Designing a minibinder against a lipoprotein with a Yx(FWY)xxD motif

The surface this minibinder covers on the lipoprotein with a Yx(FWY)xxD motif combines a leucine- and alanine-rich helix with several loops bearing aromatic and charged side chains. All structures here are computed, and every outcome reflects a prediction about the interface, with no affinity measured.

The target sequence is: MLKISSTLKALLTAAALASSGLAFAAEPGMAQDGILTQHSGLTLYTFDKDSGGKSACNDQCAVNWPPLFAEATDKPSGKWTTIKRDDGKMQWAYDGKPVYGYKDDKKAGDKTGDGKGGAWHVVKP

The starting binder, two helices joined by a loop, is: SIAEEIQRIMDRMFKILYVQKQRIERRIAEFLARALREGDEEGVDFSELERLLRQLEEVERQTERLREIYVAFQDYIAQ

Structure prediction before any mutation:
């Protein structure tokens, strides 16, 4: 009989629920220490070249700055809205601006993307 | 793509853990409120608080572990 740690069992249960498509109606992020984060605790950023509610960050840019993806069925809540990306996938926007993670942030509280290229900024809700 | 689907699944897993954390935090707040109202009675059972704190620590550890997996996944797809 296999023994599975409580951590692994809980992660497998969460993965099974996520795979079943059981989504909870909640906002996709939160404010932590005065900045906007994902539920992972990883920081969210805006990109100055985005305009008119459209993302200008595609291809390699989106690998470096992963969009916070939304589902087609996700509904606006507060300052959270969704926008359609060039490839047809949906992305979350906060206060009208599409939001992204940053590939080099490793731990909750990391803000290593702030000020990158003079165009990437943390979001102060 | 498959990578984007995996990312969405992980985002849902983080949301599930976050909701569990909020539930535990609410129970801790309710316990503390009750203990303050009844603090001069010997009926306060601090073992419940200890259990809730252990549950909170466990959820936080699970979230940290999932974040490590997510970061490793992001590093993999960036190659």
């Amino acid at each position: 009989m296999l023994k599975i740690s409580s951590t692994l069992k809980a992660l497998l249960t969460a993965a099974a629920l996520a795979s079943s498509g059981l989504a909870f109606a909640a906002e996709p992020g939160m404010a932590q220490d005065g900045i906007l984060t994902q539920h992972s605790g990883l920081t969210l950023y805006t990109f100055d070249k985005d305009s008119g509610g459209k993302s200008a960050c595609n291809d390699q840019c989106a690998v470096n700055w992963p969009p916070l993806f939304a589902e087609a069925t996700d509904k606006p809540s507060g300052k959270w809205t969704t926008i359609k990306r060039d490839d047809g996938k949906m992305q979350w926007a906060y206060d009208g601006k599409p939001v992204y993670g940053y590939k080099d942030d490793k731990k909750a509280g990391d803000k290593t993307g702030d000020g990158k290229g003079g165009a990437w900024h943390v979001v102060k809700p | 793509s498959i990578a984007e689907e995996i990312q969405r699944i992980m985002d849902r897993m983080f949301k599930i853990l976050y909701v569990q954390k909020q539930r535990i935090e609410r129970r801790i707040a309710e316990f503390l409120a009750r203990a303050l109202r009844e603090g001069d009675e010997e009926g306060v059972d601090f073992s419940e608080l200890e259990r809730l704190l252990r549950q909170l620590e466990e959820v936080e550890r699970q979230t940290e572990r999932l974040r490590e997996i997510y970061v490793a996944f992001q590093d993999y797809i960036a190659q």

In the starting model, the binder's first helix touches target Phe69, Lys89, His39 and the hydrophobic helix, while its second reaches target Leu42 and Lys106. Each design mutates the running best and is compared with it.

Phe14Ala+Arg67Met ranks far lower and cannot be placed reliably on the target. Binder Phe14 lies against target His39 and Ser40, while Arg67 hydrogen-bonds to the Ser40 backbone and touches Leu42 and Lys107. Losing either the ring or the hydrogen-bond donor could undermine this patch.

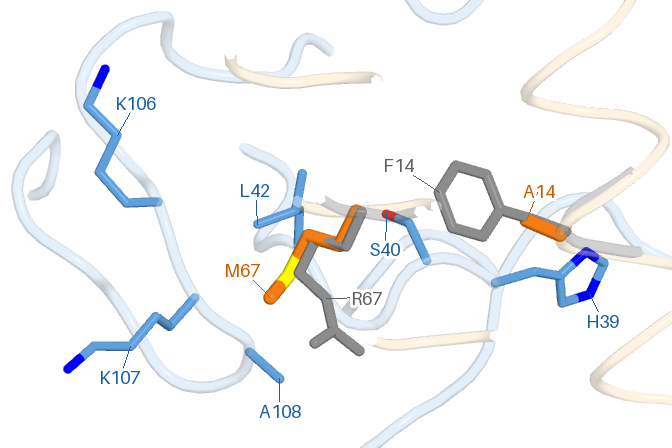
Phe14Ala+Arg67Met near target His39, Ser40 and Leu42, with old side chains gray, new ones orange and target residues blue. Throughout, dashed lines are the polar contacts of just the one model drawn; some don't hold up in repeat predictions, and the text doesn't count them.

Met13Leu+Phe14Tyr+Glu58Asp is predicted to be very harmful, leaving the docking uncertain. Binder Met13 touches target Leu11, Ala14 and Ala15, and Glu58 hydrogen-bonds to target Ser6. Both replacements shorten the reach, while tyrosine adds a hydroxyl near His39; any could be responsible.

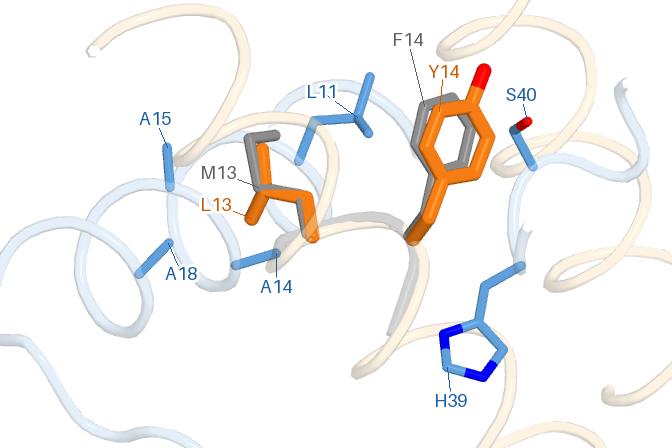
Met13Leu and Phe14Tyr near target Leu11, Ala14 and His39.

Lys15Ile+Ile16Tyr+Val71Asp ranks much lower, with no trustworthy placement. Binder Lys15 hydrogen-bonds to the target Phe24 backbone and touches Ala26 and His39, which isoleucine cannot fully imitate. The design also enlarges Ile16 beside target Ala14 and Leu17, and puts a charge where Val71 meets target Lys106.

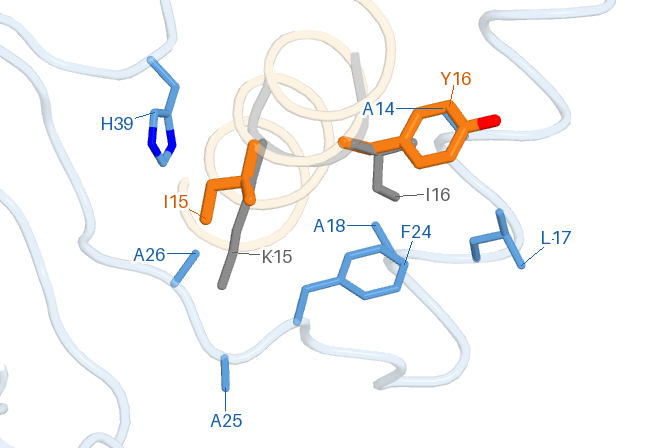
Lys15Ile and Ile16Tyr near target Leu17, Phe24 and His39.

With Lys15Glu+Ala78Glu, the ranking falls sharply and no dependable complex emerges. Glutamate cannot donate Lys15's hydrogen bond, making that the likelier cause, since binder Ala78 only grazes target Val63.

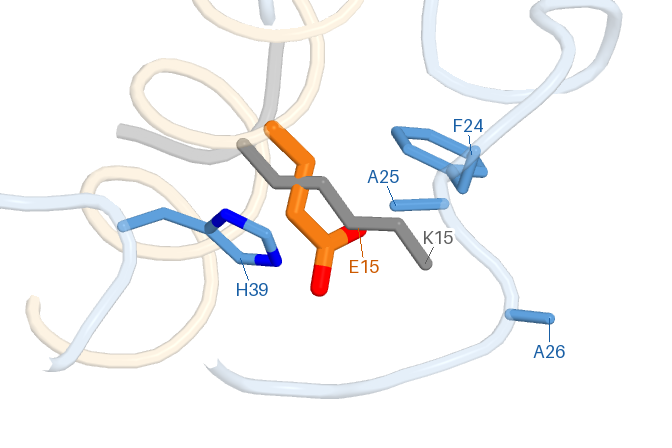
Lys15Glu near target Phe24 and His39.

Tyr18Trp+Glu25Arg ranks higher and becomes the running best. The larger ring at binder position 18 keeps target Met30 and His39 and adds Ala23, Phe24 and Ala25. Arg25, replacing a glutamate with no lasting contact, hydrogen-bonds to the target Ala18 and Ser20 backbones and touches Leu22. The binder shifts: its Arg12 leaves Ala18, while Ile28, Leu32 and Phe46 meet the target helix. Either mutation may drive the gain.

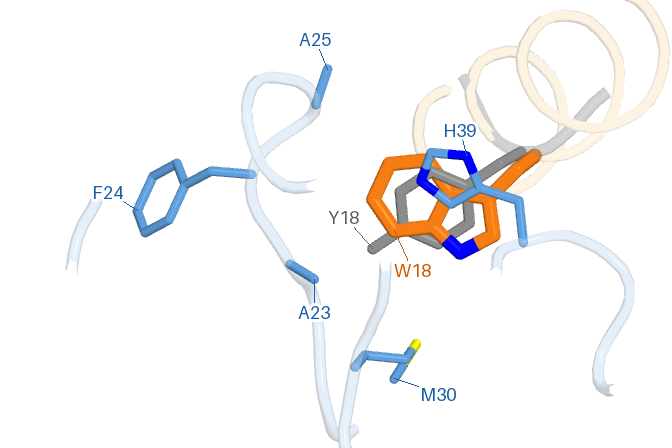
Tyr18Trp near target Phe24, Met30 and His39.

Lys15Glu+Val71Leu is predicted to be strongly harmful, and the binder finds no convincing position. Lys15 now touches only target His39, so its earlier hydrogen bond cannot explain this loss. Charge reversal there, or a bulkier residue against target Lys106, might.

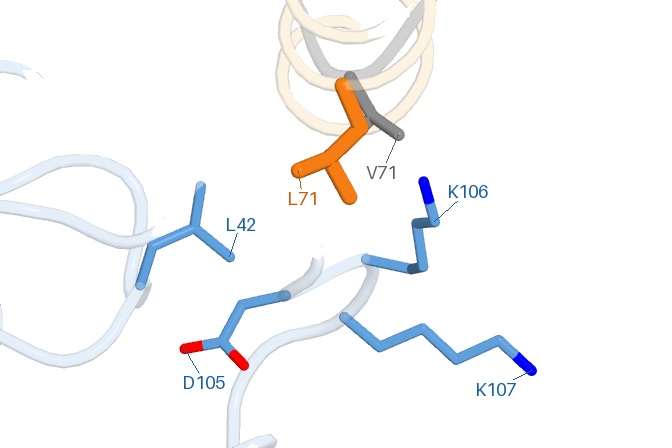
Val71Leu near target Leu42 and Lys106.

Lys15Leu+Ala29Asp ranks far lower. Leucine still touches target His39, but Asp29 lacks alanine's faint contact with target Ser19, and the binder moves, taking Trp18 off target Ala23, Phe24 and Ala25. Nonpolar contact with His39 may be only part of what lysine supplies.

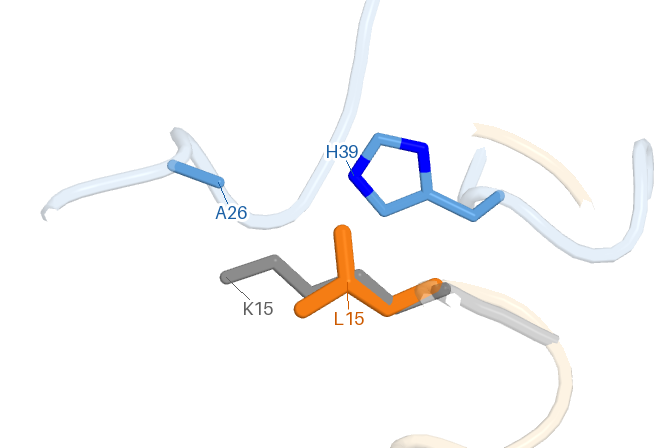
Lys15Leu near target Ala26 and His39.

Arg8Met+Ala29Gly is predicted to be helpful and is carried forward. Methionine keeps arginine's contact with target Phe69, while glycine makes no stable contact. Binder Glu5 takes over the salt bridge to target Lys89 from Glu4, and Arg25 loses its bond to Ser20. A flexible, uncharged chain plausibly suits an aromatic ring near a lysine, though the mutations are not tested separately.

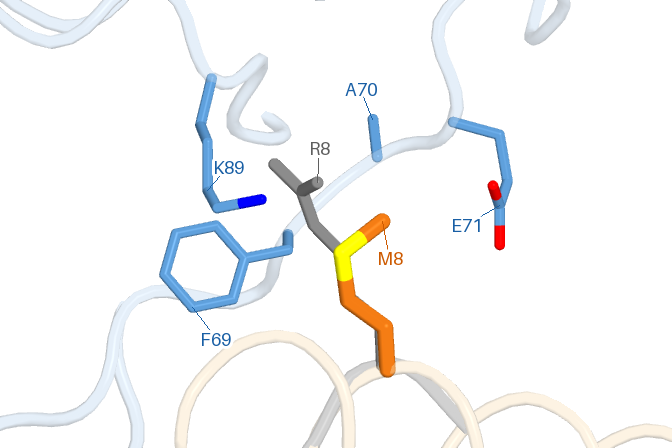
Arg8Met near target Phe69 and Lys89.

Val71Ile+Gln74Arg drops far down the ranking. Isoleucine still touches target Lys106. Whereas Gln74 only brushes target Val63 and Pro66, arginine lies against Pro66 and Lys103 and hydrogen-bonds to the backbones of Tyr102, Lys103 and Asp105. These added contacts do not explain the decline.

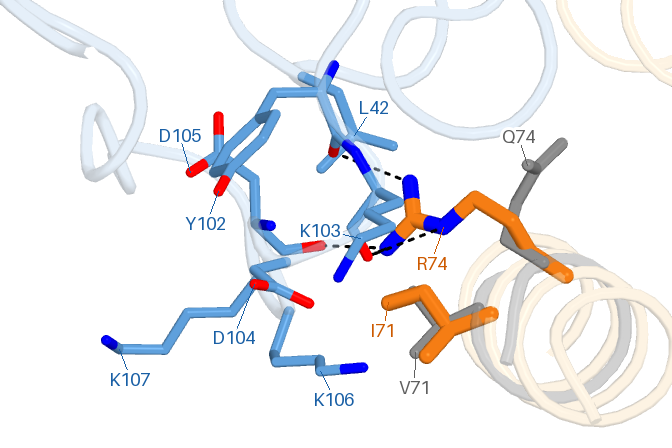
Val71Ile+Gln74Arg near target Lys103, Asp105 and Lys106.

Arg12Asp+Trp18Phe ranks much lower. Phenylalanine retains target Met30 and His39, tryptophan's remaining partners. Asp12, however, replaces a salt bridge to target Glu71 with neighboring negative charges, and binder Glu5 loses Lys89. Repulsion is the more evident suspect.

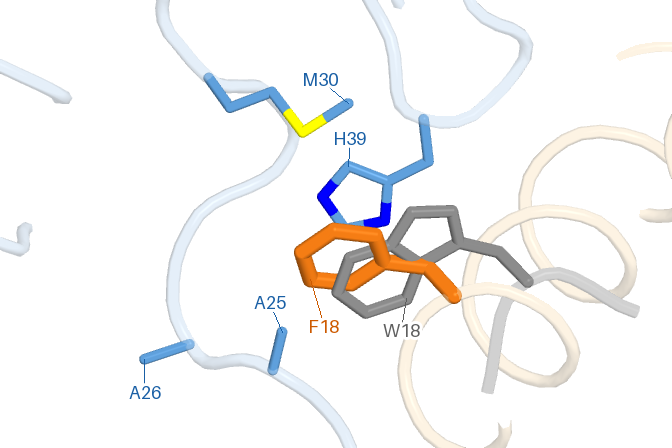
Trp18Phe near target Met30 and His39.

The prediction for Met8Val+Gln74Tyr is severely harmful. Valine still touches target Phe69, and tyrosine adds a hydrogen bond to the Val63 backbone and firmer contact with Val63, Pro66 and Lys103. Binder Glu5 again loses Lys89. Valine's poor fit in helices may contribute, but the contacts offer no clear answer.

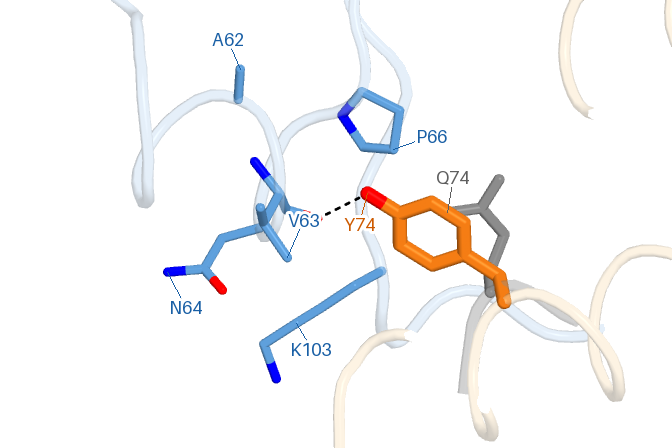
Gln74Tyr near target Val63, Pro66 and Lys103.

Met8Leu+Phe14Tyr+Val71Ile ranks far lower, with no reliable docking. These conservative-looking mutations alter the side chains facing target Phe69, His39 and Lys106 respectively. Shape may matter closely, although the responsible site is unresolved.

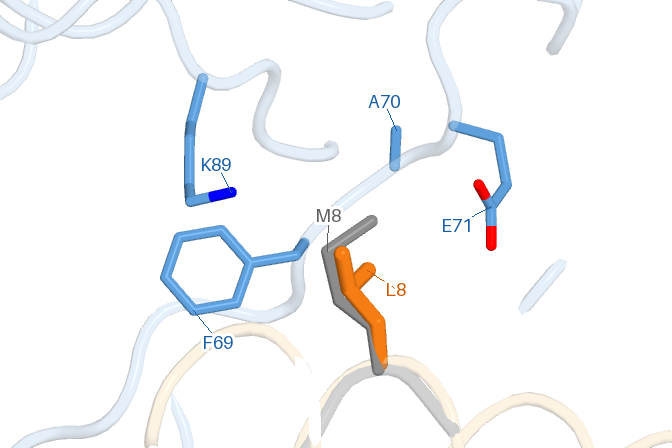
Met8Leu near target Phe69 and Lys89.

Phe14Ala+Ile16Asp+Arg67Met is predicted to do great harm, and its placement is uncertain. Binder Ile16 no longer has a regular target partner, so suspicion falls on removing the ring and hydrogen bond at target Ser40, as in the first design.

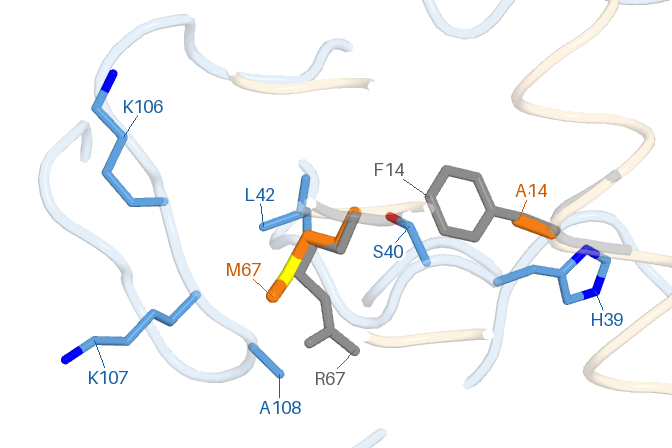
Phe14Ala and Arg67Met near target His39, Ser40 and Leu42.

Glu4Trp+Trp18Ile ranks much lower. Trp4 keeps contact with target Phe69 and Lys89 and removes an acid near Asp87. Ile18 holds His39 but loses Met30, and binder Lys15 also leaves His39. Spanning Met30 and His39 may require a ring.

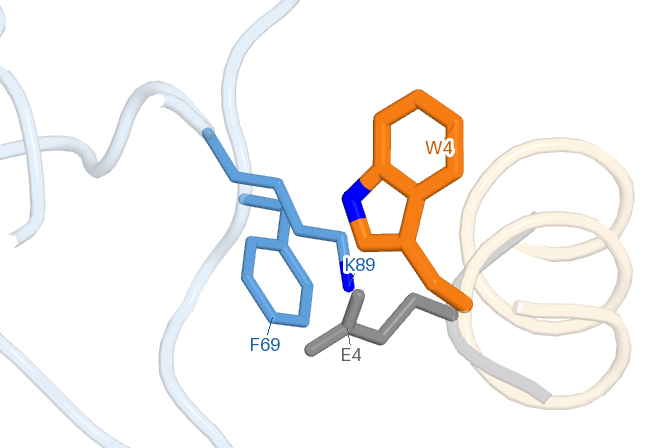
Glu4Trp near target Phe69 and Lys89.

Ile16Thr+Glu60Lys is predicted to be harmless, with no real gain, and is not kept. The binder shifts, but neither position consistently touches the target before or after, which probably explains the tolerance.

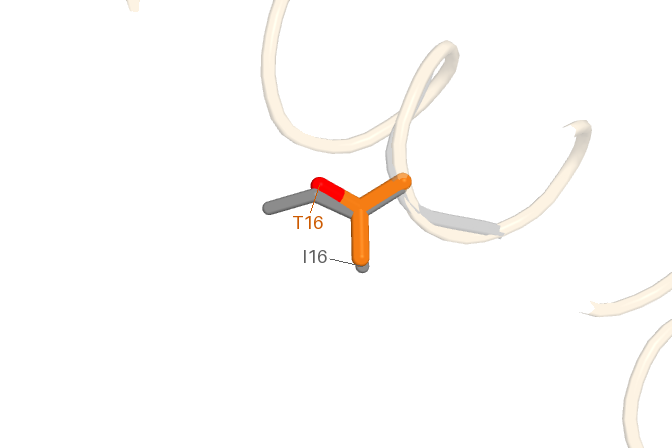
Ile16Thr, with no target residue close enough to draw.

Gln7Thr+Asp11Gln+Glu41Phe ranks higher and is the new running best. Thr7 keeps target Phe69 but gives up glutamine's hydrogen bond to the Pro67 backbone. Gln11, where aspartate only skimmed target Gln38 and Leu68, bonds to the Pro67 and Phe69 backbones and rests against Leu68. Its longer, neutral amide can both donate and accept, plausibly suiting this exposed backbone. Binder position 41 stays clear of the target. As the binder resettles, Glu4 regains its Lys89 salt bridge, Met8 touches Lys89 and Ile28 meets target Ala14. The credit cannot be divided among the mutations.

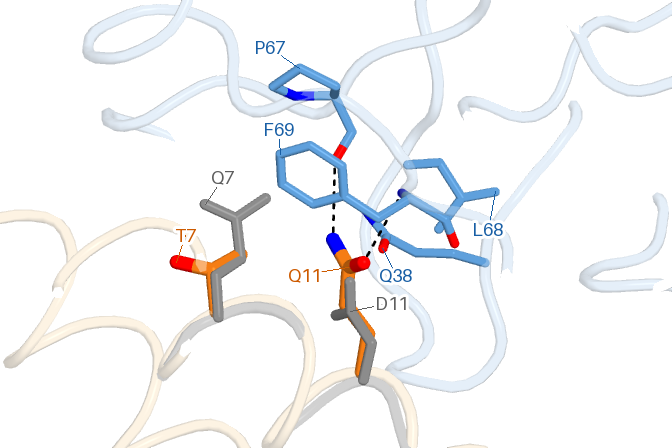
Gln7Thr and Asp11Gln near target Pro67, Leu68 and Phe69.

Trp18Tyr+Arg25Glu+Phe46Trp leaves the ranking essentially unchanged and is not adopted. Tyrosine covers target Met30 and His39 as tryptophan does, and binder Arg25 has only glancing contacts to lose. Trp46 lacks phenylalanine's contact with target Thr7 and Leu11, and binder Leu32 leaves Ala14. The earlier gain apparently no longer depends on Trp18 and Arg25.

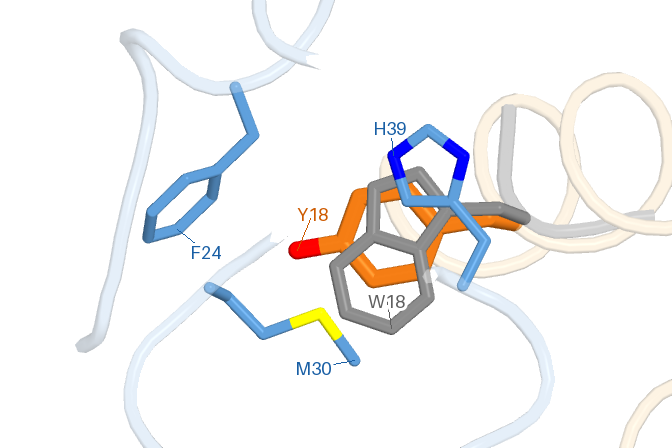
Trp18Tyr near target Phe24, Met30 and His39.

Glu5Asp+Asp40Gly ranks about level, so the running best stands. The shorter acid preserves the salt bridge to target Lys89, though binder Glu4 loses its own, and binder position 40 has no steady partner either way. One acid there may suffice.

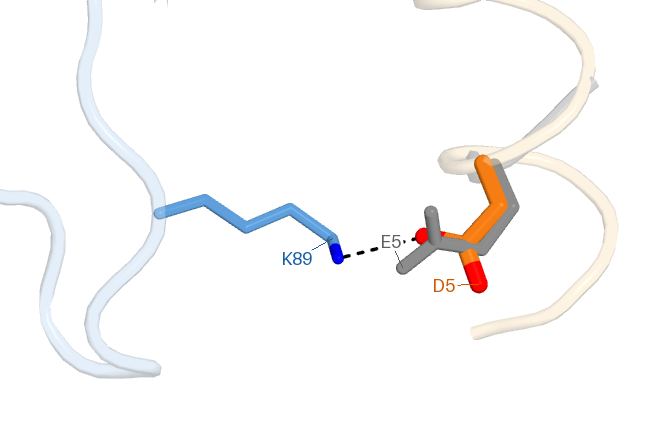
Glu5Asp near target Lys89.

Gln11Pro+Phe46Tyr+Leu53Gln is predicted to be highly harmful. Proline loses Gln11's bonds to the target Pro67 and Phe69 backbones and probably distorts the binder's helix. Tyr46 loses target Thr7 and Leu11, and Gln53 loses leucine's light contact with the target helix. The binder shifts, parting Glu4 from Phe69 and Lys89, and new contacts with target Val63 and Pro66 do not compensate.

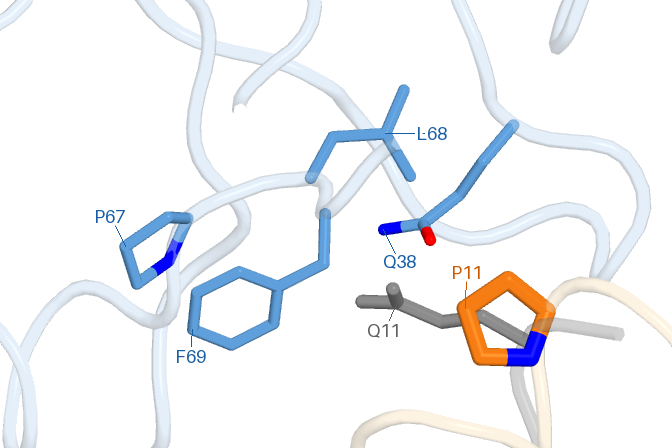
Gln11Pro near target Pro67, Leu68 and Phe69.

The overall best carries Gln7Thr+Arg8Met+Asp11Gln+Tyr18Trp+Glu25Arg+Ala29Gly+Glu41Phe. It ranks far higher than the start, and its interface is predicted with confidence.

Its sequence is: SIAEEITMIMQRMFKILWVQKQRIRRRIGEFLARALREGDFEGVDFSELERLLRQLEEVERQTERLREIYVAFQDYIAQ

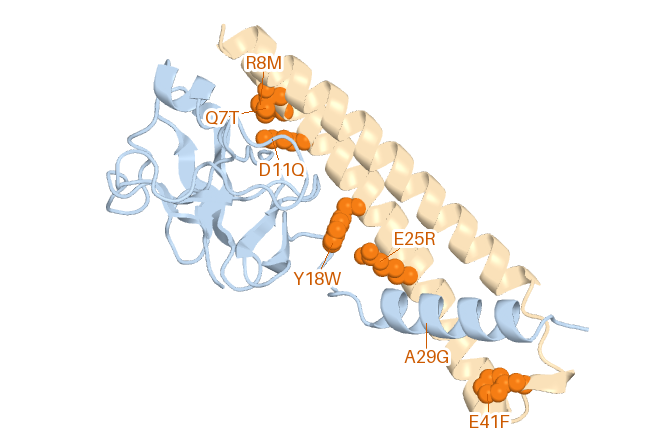
The final complex, with the target pale blue, the binder pale orange and side chains differing from the start as orange spheres.

The predictions favor a binder whose first helix meets a series of target patches: an acid at position 4 or 5 for Lys89, threonine at 7 and methionine at 8 against Phe69, glutamine at 11 for the Pro67 and Phe69 backbones, and arginine at 12 for Glu71. Around target His39, they favor Phe14, Lys15 and a tryptophan or tyrosine at 18 that also reaches Met30. On the second helix, the best model keeps Arg67 at the target Ser40 backbone, Tyr70 against Leu42, and Val71 and Asp75 at Lys106. Binder Ile28, Leu32, Phe46 and Leu56 provide nonpolar cover for the target helix, with less evidence that each is needed.

The predictions disfavor designs that replace binder Phe14, Lys15, Arg67 or Val71, put an acid at 12 or proline at 11, or enlarge Gln74, even when that adds contacts. Because mutations always come in groups, each of these preferences remains an inference.